# Sixteen side chains on one surface: a nanobody against a DUF86 protein

Target, a DUF86 domain-containing protein from Campylobacterales: MSRVIELFLFDVLVAICKIEKTISDFDNSNDLKHNYLAWDSVIREFEIIGEAAKHLLDADILEKDKREIVNFRNVLVHEYFGIDEDEVYEIGKYKLQALKQTIISKIRCIENNLKLELIEDFLEENNYLHFIKIELENLK

Starting nanobody, the first reference, numbered straight along its chain: QVQLQESGGGLVQPGGSLRLSCAASGDIDSISAVGWYRQSPGKQRELVATIVSDKIPLHVYSVKGRFTISRENAKNAWYLQMNSLKPEDTGVYYCHAVIDVDDSSWGQGTQVTVSS

Co-folded model of the target and the binder:
Amino acid sequence: MSRVIELFLFDVLVAICKIEKTISDFDNSNDLKHNYLAWDSVIREFEIIGEAAKHLLDADILEKDKREIVNFRNVLVHEYFGIDEDEVYEIGKYKLQALKQTIISKIRCIENNLKLELIEDFLEENNYLHFIKIELENLK
Amino acid sequence: QVQLQESGGGLVQPGGSLRLSCAASGDIDSISAVGWYRQSPGKQRELVATIVSDKIPLHVYSVKGRFTISRENAKNAWYLQMNSLKPEDTGVYYCHAVIDVDDSSWGQGTQVTVSS
Repeated sequence: MSRVIELFLFDVLVAICKIEKTISDFDNSNDLKHNYLAWDSVIREFEIIGEAAKHLLDADILEKDKREIVNFRNVLVHEYFGIDEDEVYEIGKYKLQALKQTIISKIRCIENNLKLELIEDFLEENNYLHFIKIELENLK
Repeated sequence: QVQLQESGGGLVQPGGSLRLSCAASGDIDSISAVGWYRQSPGKQRELVATIVSDKIPLHVYSVKGRFTISRENAKNAWYLQMNSLKPEDTGVYYCHAVIDVDDSSWGQGTQVTVSS
């Protein structure tokens, strides 16, 4: 039973927001990569996005053109040390916006009782992160 | 299942060029990315280039500008164009298809030898 498939929408949203916040402190890929904590955090969030997006694609909630982010995650897992940091930075800074808006649209279509329950669950876990709190509150 | 077969290796002089081919069969639609690795004698297999979703090429620094990875959709084939070859490029070149986080396929390899 895929009882809470909608949970994956929030996983993707939170992960995108964390990438956006992290990357916003850096002017280029080299500065990002040379901050080992920021770099590892961005990579981990891409892994979360890929896993959650795969579930959403398999459930036909996301359209096939969103498969690229899953494919990118698969490469990160297999070929991490060979990956060009410019591409990670480019995807994180510029290419997640369309996915983010799609995810927000899908969340707004969730049945209201379930939507509010999920928002409260994610707020409880993430409220110490002000930028996440704002994003989640805006979905109510 | 995905099966891969490399071709195009051979002996070439320094400064020369080769084009490697990787032909895929089986569940082609399951492929996330195809890449090329090389293995020199006594060394570990190292990534050379990858193309994600047939659109995003990723290259290792040591070959940047000399090698180009591409796909020919009609033939289910991926190519590695190798230019300005150096003796250090000598090795066995393997095609590698990434399927999922814990699933991938390797080709048998093709020998590239760069020597005077």

Structures and verdicts alike in what follows are computed predictions; nothing here has been measured at the bench.

## CDR2, and its neighbours in CDR1 and CDR3

Q: The first candidate carries Leu58Ile, in the binder's CDR2. Leu58 packs against the target's Glu87. What does a branched side chain of the same size do here?

A: Very little: the candidate is about as likely to bind as the reference, by the model, and the reference stays. Ile58 rests on the target's Asp84 instead of Glu87, and the binder's Thr50 loses its packing on Glu79. Leu and Ile are equally greasy and equal in size, which probably explains the small effect.

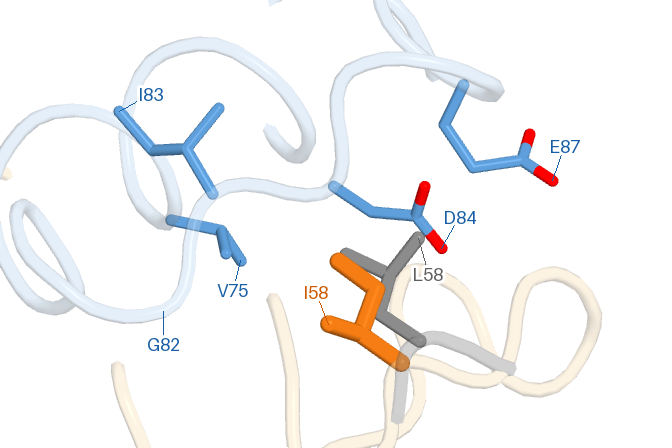
Close-up of Leu58Ile, with the old side chain gray, the new one orange and the target's residues, including Asp84 and Glu87, blue. The close-ups each come from a single predicted structure, whose polar contacts are dashed; a bond that most other predictions lack is treated as absent in the text.

Q: Next come Ser53Leu + Leu58Asn + Val98Leu. In the reference, Ser53 (CDR2) hydrogen-bonds to the target's Asn71, Leu58 (CDR2) packs on Glu87, and Val98 (CDR3) packs on Asn74 and His78. How does the trio fare?

A: The modelled interface deteriorates severely, so the reference is kept. The model finds no placement it trusts, and new contacts can't be read. One likely factor is that Leu53 has no polar group with which to replace the serine's bond to Asn71, but the three substitutions are not separated here.

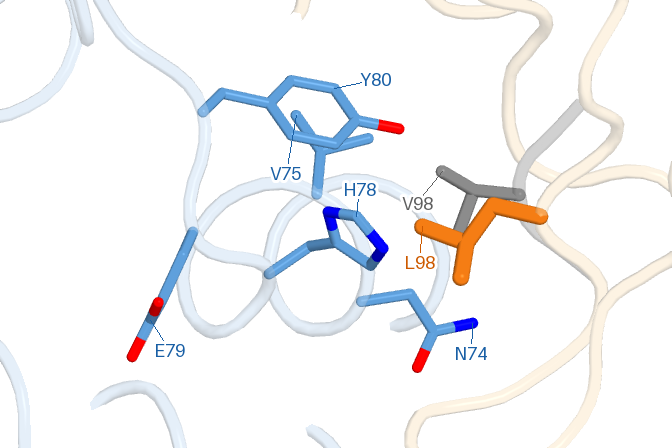
Close-up of Val98Leu beside the target's Asn74, Val75, His78 and Glu79.

Q: Ser32Thr changes one residue in CDR1. Ser32 hydrogen-bonds to the target's Asn71 and Asn74 and packs on both. Threonine keeps the hydroxyl and adds a methyl group. Is that a harmless addition?

A: By the model, this candidate is far less likely to bind, and the reference does not move. No reliable pose emerges. Since the hydroxyl is retained, the added bulk is the plainer suspect: the space beside the two asparagines may be tight.

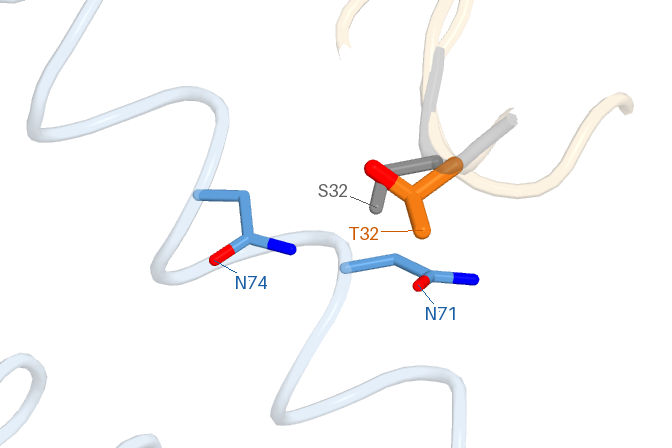
Close-up of Ser32Thr, the variant laid onto the earlier design's pose, near the target's Asn71 and Asn74.

Q: Val52Asn + Ser104Val swaps polarity at two places. Val52, in CDR2, packs on the target's Asn71, Phe72 and Val75; Ser104, in CDR3, only grazes His78. What follows?

A: The candidate is predicted to bind much more weakly, and the reference stands. Again the model commits to no pose. A polar Asn52 is probably a poor partner for Phe72 and Val75, though the pair was tried together and Ser104Val may share the blame.

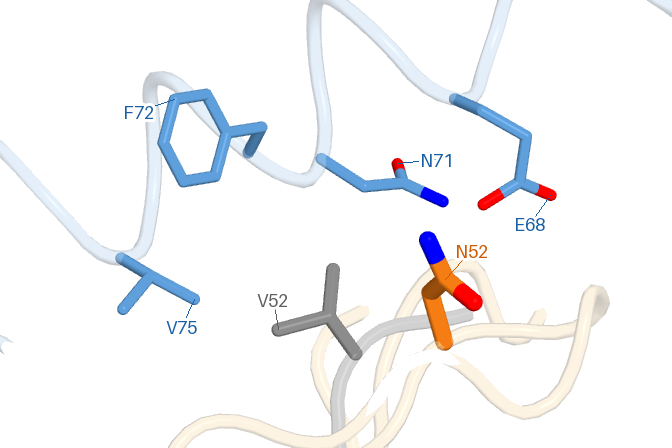
Close-up of Val52Asn facing the target's Glu68, Asn71, Phe72 and Val75.

Q: Consider Thr50Arg + Ser53Leu + Asp103Gln. Thr50 (CDR2) hydrogen-bonds to the target's Glu79 and packs on it, Ser53 hydrogen-bonds to Asn71, and Asp103 (CDR3) lightly brushes His78. Does a positive charge at position 50 find a use?

A: It finds a partner, yet the candidate is less likely to bind, by the model, and the reference remains. Arg50 forms a salt bridge with the target's Glu87 and packs on Val75, and the binder's Ser104 gains a hydrogen bond to His78 and packs on it. Against that, Thr50's bond to Glu79 and Ser53's bond to Asn71 are gone, Leu53 makes only slight contact with Glu68 and Asn71, and the framework residues Tyr37 and Leu47 lose their packing on Glu79, as does Leu47 on Gly82. Gln103 touches His78 as lightly as before. The new salt bridge seems not to repay these losses.

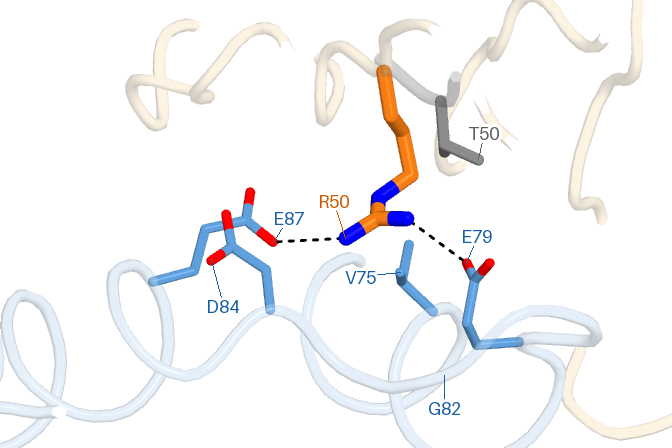
Close-up of Thr50Arg among the target's Val75, Glu79, Gly82, Asp84 and Glu87.

## The Phe72, Val75 and Ile91 face, and the Asn71 and Asn74 pair

Q: Val52Trp + Ile56Tyr + Val98Ile enlarges three side chains. Val52 packs on the target's Asn71, Phe72 and Val75; Ile56, in CDR2, merely grazes Glu87; Val98 packs on Asn74 and His78. What does the extra size do?

A: The modelled interface improves, and this candidate becomes the reference. Trp52 now packs on Glu68, Asn71, Phe72, Val75 and Ile91 and hydrogen-bonds to Glu87. Tyr56 packs on Glu87 and Ile91, while Ile98 reaches Asn74, Val75, His78 and Glu79. The binder's Asp100 also gains a salt bridge with Arg73. Some contacts go: Tyr37 from Glu79, Leu47 from Gly82, and Ser53's hydrogen bond to Asn71. Broader nonpolar and aromatic coverage is the likely benefit, shared among three substitutions.

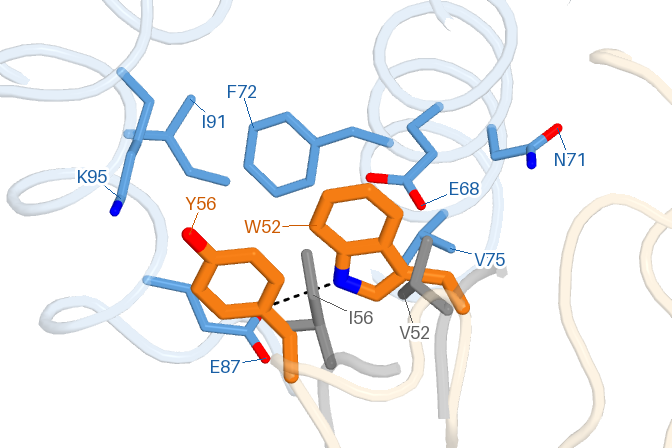
Close-up of Val52Trp and Ile56Tyr against the target's Glu68, Phe72, Val75, Glu87 and Ile91.

Q: Back to CDR1 with Ser32Gln. Ser32 still bonds to and packs on the target's Asn71 and Asn74. Can a longer polar side chain take over?

A: Not in the prediction: binding is expected to be far weaker, and the reference holds. The pose is too uncertain to show where Gln32 goes. It can hydrogen-bond, so its greater size is again the likelier problem.

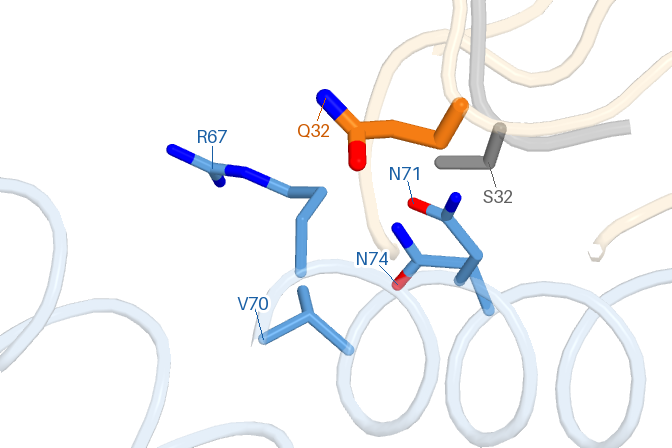
Close-up of Ser32Gln near the target's Arg67, Val70, Asn71 and Asn74.

Q: Ile98Arg puts a charge in CDR3, where Ile98 packs on the target's Asn74, Val75, His78 and Glu79. Might Glu79 welcome it?

A: The model makes this candidate far less likely to bind, so the reference is unchanged. No dependable contacts can be listed for Arg98. A long charged side chain probably sits badly where a compact nonpolar one had packed, whatever Glu79 offers.

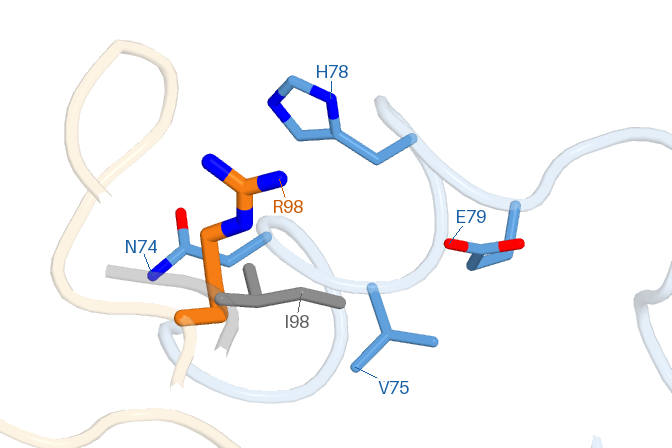
Close-up of Ile98Arg by the target's Asn74, Val75, His78 and Glu79.

Q: Ser32Glu tests a negative charge at the same CDR1 site, again giving up serine's contacts with the target's Asn71 and Asn74. What is the verdict?

A: The modelled interface collapses, and the reference stays put. With no credible pose, Glu32's surroundings are unknown. Like Thr and Gln, Glu is larger than Ser, which fits a site with little room to spare.

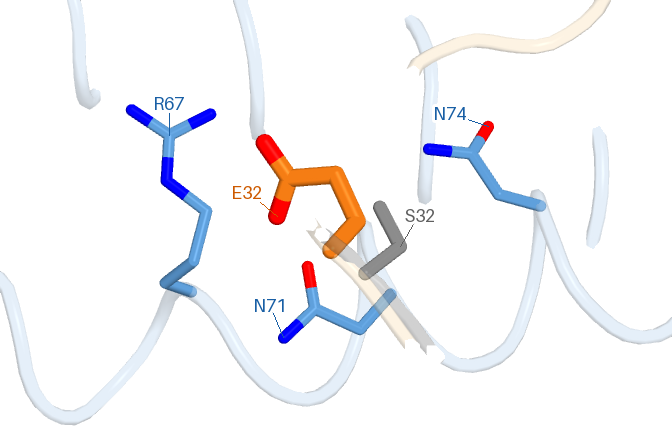
Close-up of Ser32Glu near the target's Arg67, Asn71 and Asn74.

Q: Trp52Val + Tyr56Leu + Ile98Val trims three side chains. Trp52 packs on the target's Glu68, Asn71, Phe72, Val75 and Ile91 and bonds to Glu87; Tyr56 packs on Glu87 and Ile91; Ile98 packs on Asn74, Val75, His78 and Glu79. How much does this matter?

A: It matters plainly: the candidate is predicted to bind more weakly, and the reference is retained. Val52 keeps only Asn71 and Val75, Leu56 packs on Phe72 and Ile91, and Val98 keeps Asn74 and His78. The binder's Leu58 shifts from Asp84 to Glu87. Smaller side chains covering less of the target is the likely reason, with no way to divide it among the three.

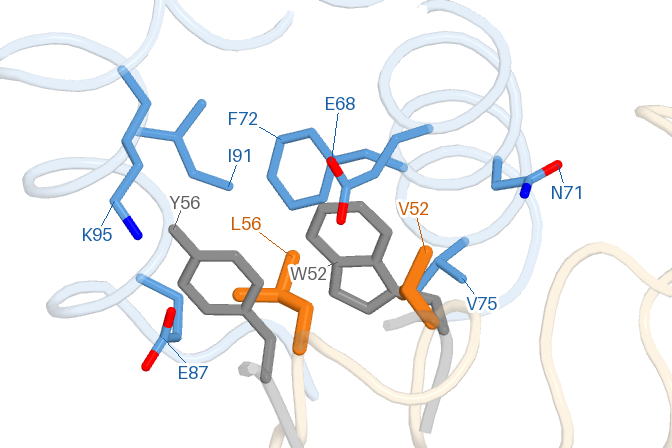
Close-up of Trp52Val and Tyr56Leu against the target's Glu68, Phe72, Val75, Glu87 and Ile91.

## The loop tips and the acidic rim

Q: Asp54Gly + Asp103Asn removes two negative charges from the binder. Asp54, in CDR2, has no steady contact with the target, and Asp103, in CDR3, just brushes His78. Can such residues matter?

A: By the model, they can: this candidate is more likely to bind and becomes the reference. Gly54 still has no steady contact and Asn103 still only brushes His78. Around them, Trp52 packs on the target's Glu87, and Ser53 packs on Glu68 and hydrogen-bonds to Asn71. Tyr37 loses its bond to Glu79, and Tyr56 leaves Glu87 and Ile91. Less negative charge facing a target surface rich in acids may help, but the pair is not separated.

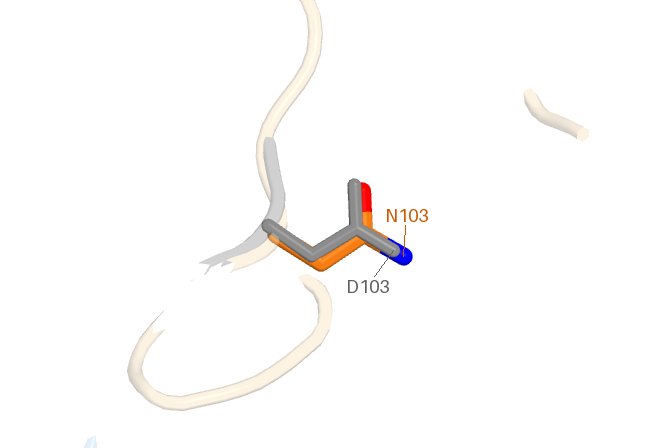
Close-up of Asp103Asn, with no target residue close enough to be drawn.

Q: Tyr56Arg + Leu58His works at the CDR2 edge. In the new reference, Tyr56 hydrogen-bonds to the target's Glu68 and packs on it, while Leu58 packs on Asp84. Do more polar side chains suit this acidic rim?

A: The candidate is predicted to bind far more weakly, and the reference stays. The contacts alone don't explain so large a drop. Arg56 packs on Glu87 and makes a salt bridge with it, and His58 packs on Asp84 and hydrogen-bonds to the backbone of Gly82. What disappears is Tyr56's contact with Glu68, along with Ser53's packing there.

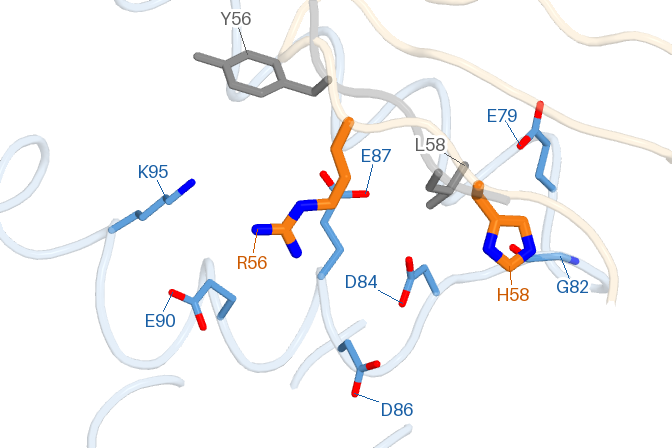
Close-up of Tyr56Arg and Leu58His near the target's Gly82, Asp84, Glu87 and Glu90.

Q: Ser32Asp + Trp52Ile + Val101Phe touches all three CDRs. Ser32 bonds to and packs on the target's Asn71 and Asn74; Trp52 packs on Glu68, Asn71, Phe72, Val75, Glu87 and Ile91; Val101, in CDR3, packs on Arg73 and Val77, and its backbone bonds to His78. What is the result?

A: The modelled interface deteriorates drastically, leaving the reference in place. No pose is firm enough to describe. Ile52 is much smaller than Trp and could not cover the same area, but any of the three substitutions might be responsible.

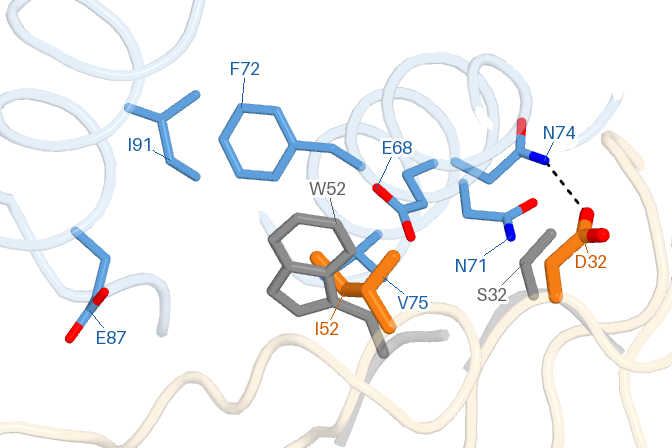
Close-up of Ser32Asp and Trp52Ile near the target's Asn71, Phe72, Asn74, Val75 and Ile91.

Q: Ala33Pro + Val101Met pairs CDR1 with CDR3. Ala33 only skims the target's Val75; Val101 packs on Arg73 and Val77, with its backbone bonded to His78. What happens?

A: This candidate is much less likely to bind, by the model, and the reference is kept. The complex is not placed with confidence. Proline restricts the backbone and may disturb CDR1, while Met is larger than Val; the two effects can't be told apart.

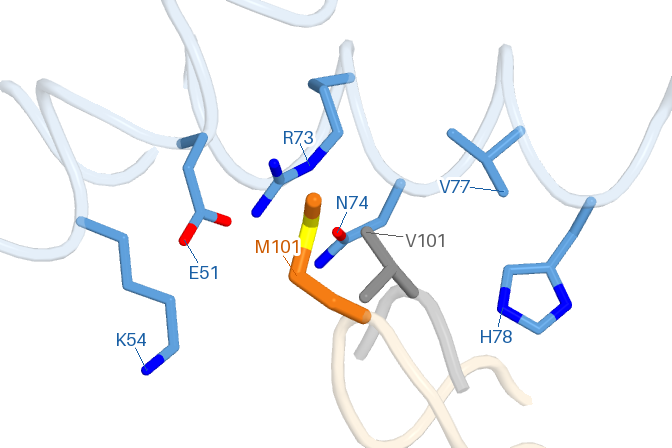
Close-up of Val101Met, the variant laid onto the earlier design's pose, near the target's Arg73, Asn74, Val77 and His78.

Q: Ser32Asn + Leu58Lys + Val101Tyr offers an amide beside the target's Asn71 and Asn74, which Ser32 bonds to, a positive charge beside Asp84, on which Leu58 packs, and an aromatic ring where Val101 packs on Arg73 and Val77 and bonds to His78 through its backbone. Does the combination work?

A: Binding is predicted to be far weaker, and the reference survives. The model gives no trustworthy pose, so whether Lys58 ever meets Asp84 is unknown. Asn32 and Tyr101 are both bulkier than the residues they replace, a possible cause that this grouped test can't confirm.

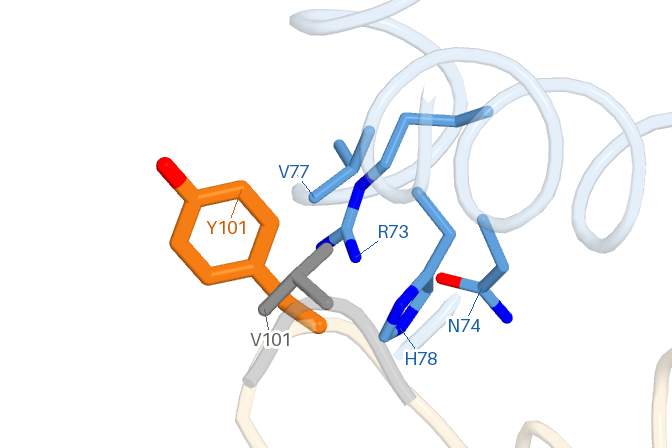
Close-up of Val101Tyr near the target's Arg73, Asn74, Val77 and His78.

Q: Leu58Ile returns, now on a reference with Trp52, Gly54, Tyr56, Ile98 and Asn103. Leu58 packs on the target's Asp84. Does the changed setting alter the answer?

A: It does: the candidate is predicted to bind more tightly and becomes the reference. Ile58 packs on Asp84 just as Leu58 did, so the listed contacts don't explain the gain. The same substitution was neutral on the starting design, which suggests its value depends on the surrounding residues.

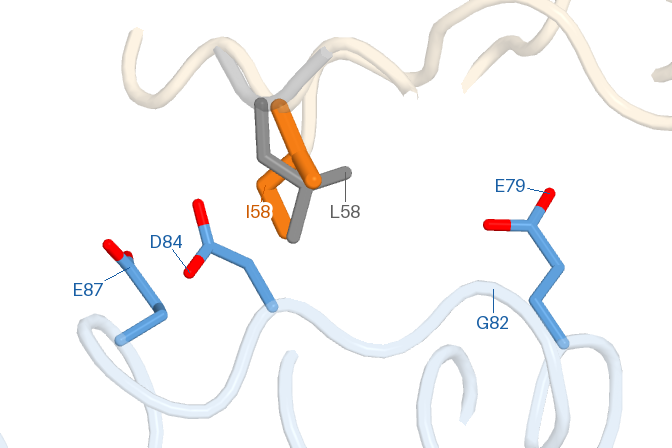
Close-up of Leu58Ile near the target's Glu79, Gly82, Asp84 and Glu87.

This last reference is the best design overall, and by the model far more likely to bind than the start. It carries Val52Trp + Asp54Gly + Ile56Tyr + Leu58Ile + Val98Ile + Asp103Asn.

Final design: QVQLQESGGGLVQPGGSLRLSCAASGDIDSISAVGWYRQSPGKQRELVATIWSGKYPIHVYSVKGRFTISRENAKNAWYLQMNSLKPEDTGVYYCHAIIDVDNSSWGQGTQVTVSS

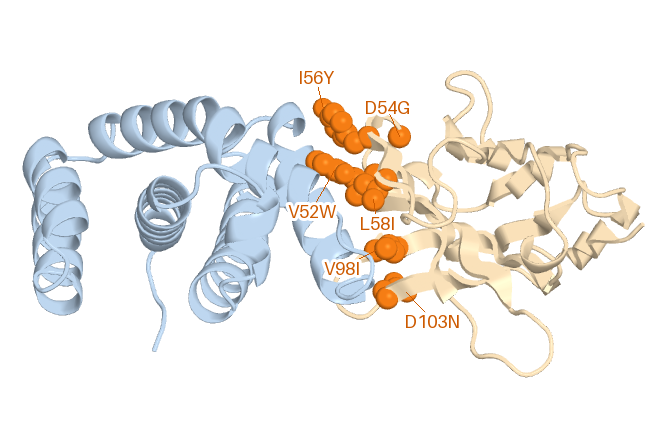
The whole final complex, target pale blue and binder pale orange, with the side chains that differ from the start as orange spheres.

## What this target wants from a binder

The predictions favor a small serine at binder position 32, against the target's Asn71 and Asn74. Thr, Gln and Glu each fail there alone, and Asp and Asn fail in company, so neither a hydroxyl nor polarity is enough by itself.

Position 52 favors a large aromatic to cover Phe72, Val75 and Ile91, and position 98 a mid-sized nonpolar residue such as Ile. Arg at 98 fails alone; the case for Trp52, and for Ile98 over Val or Leu, rests on grouped substitutions. Tyr at 56 also looks favorable, with the same caution.

Keeping Ser53, Thr50 and Val101 is the safer choice: every candidate that replaces one of them does worse, though always alongside other changes. At 58, Ile is favored once the rest is in place, while Asn, His and Lys appear only in losing groups.

Finally, avoid assuming that a salt bridge pays for itself. Arg at 50 and at 56 each reaches the target's Glu87, yet both candidates fall behind. Removing the binder's own acids at 54 and 103 is favored as a pair, even though neither has a firm contact.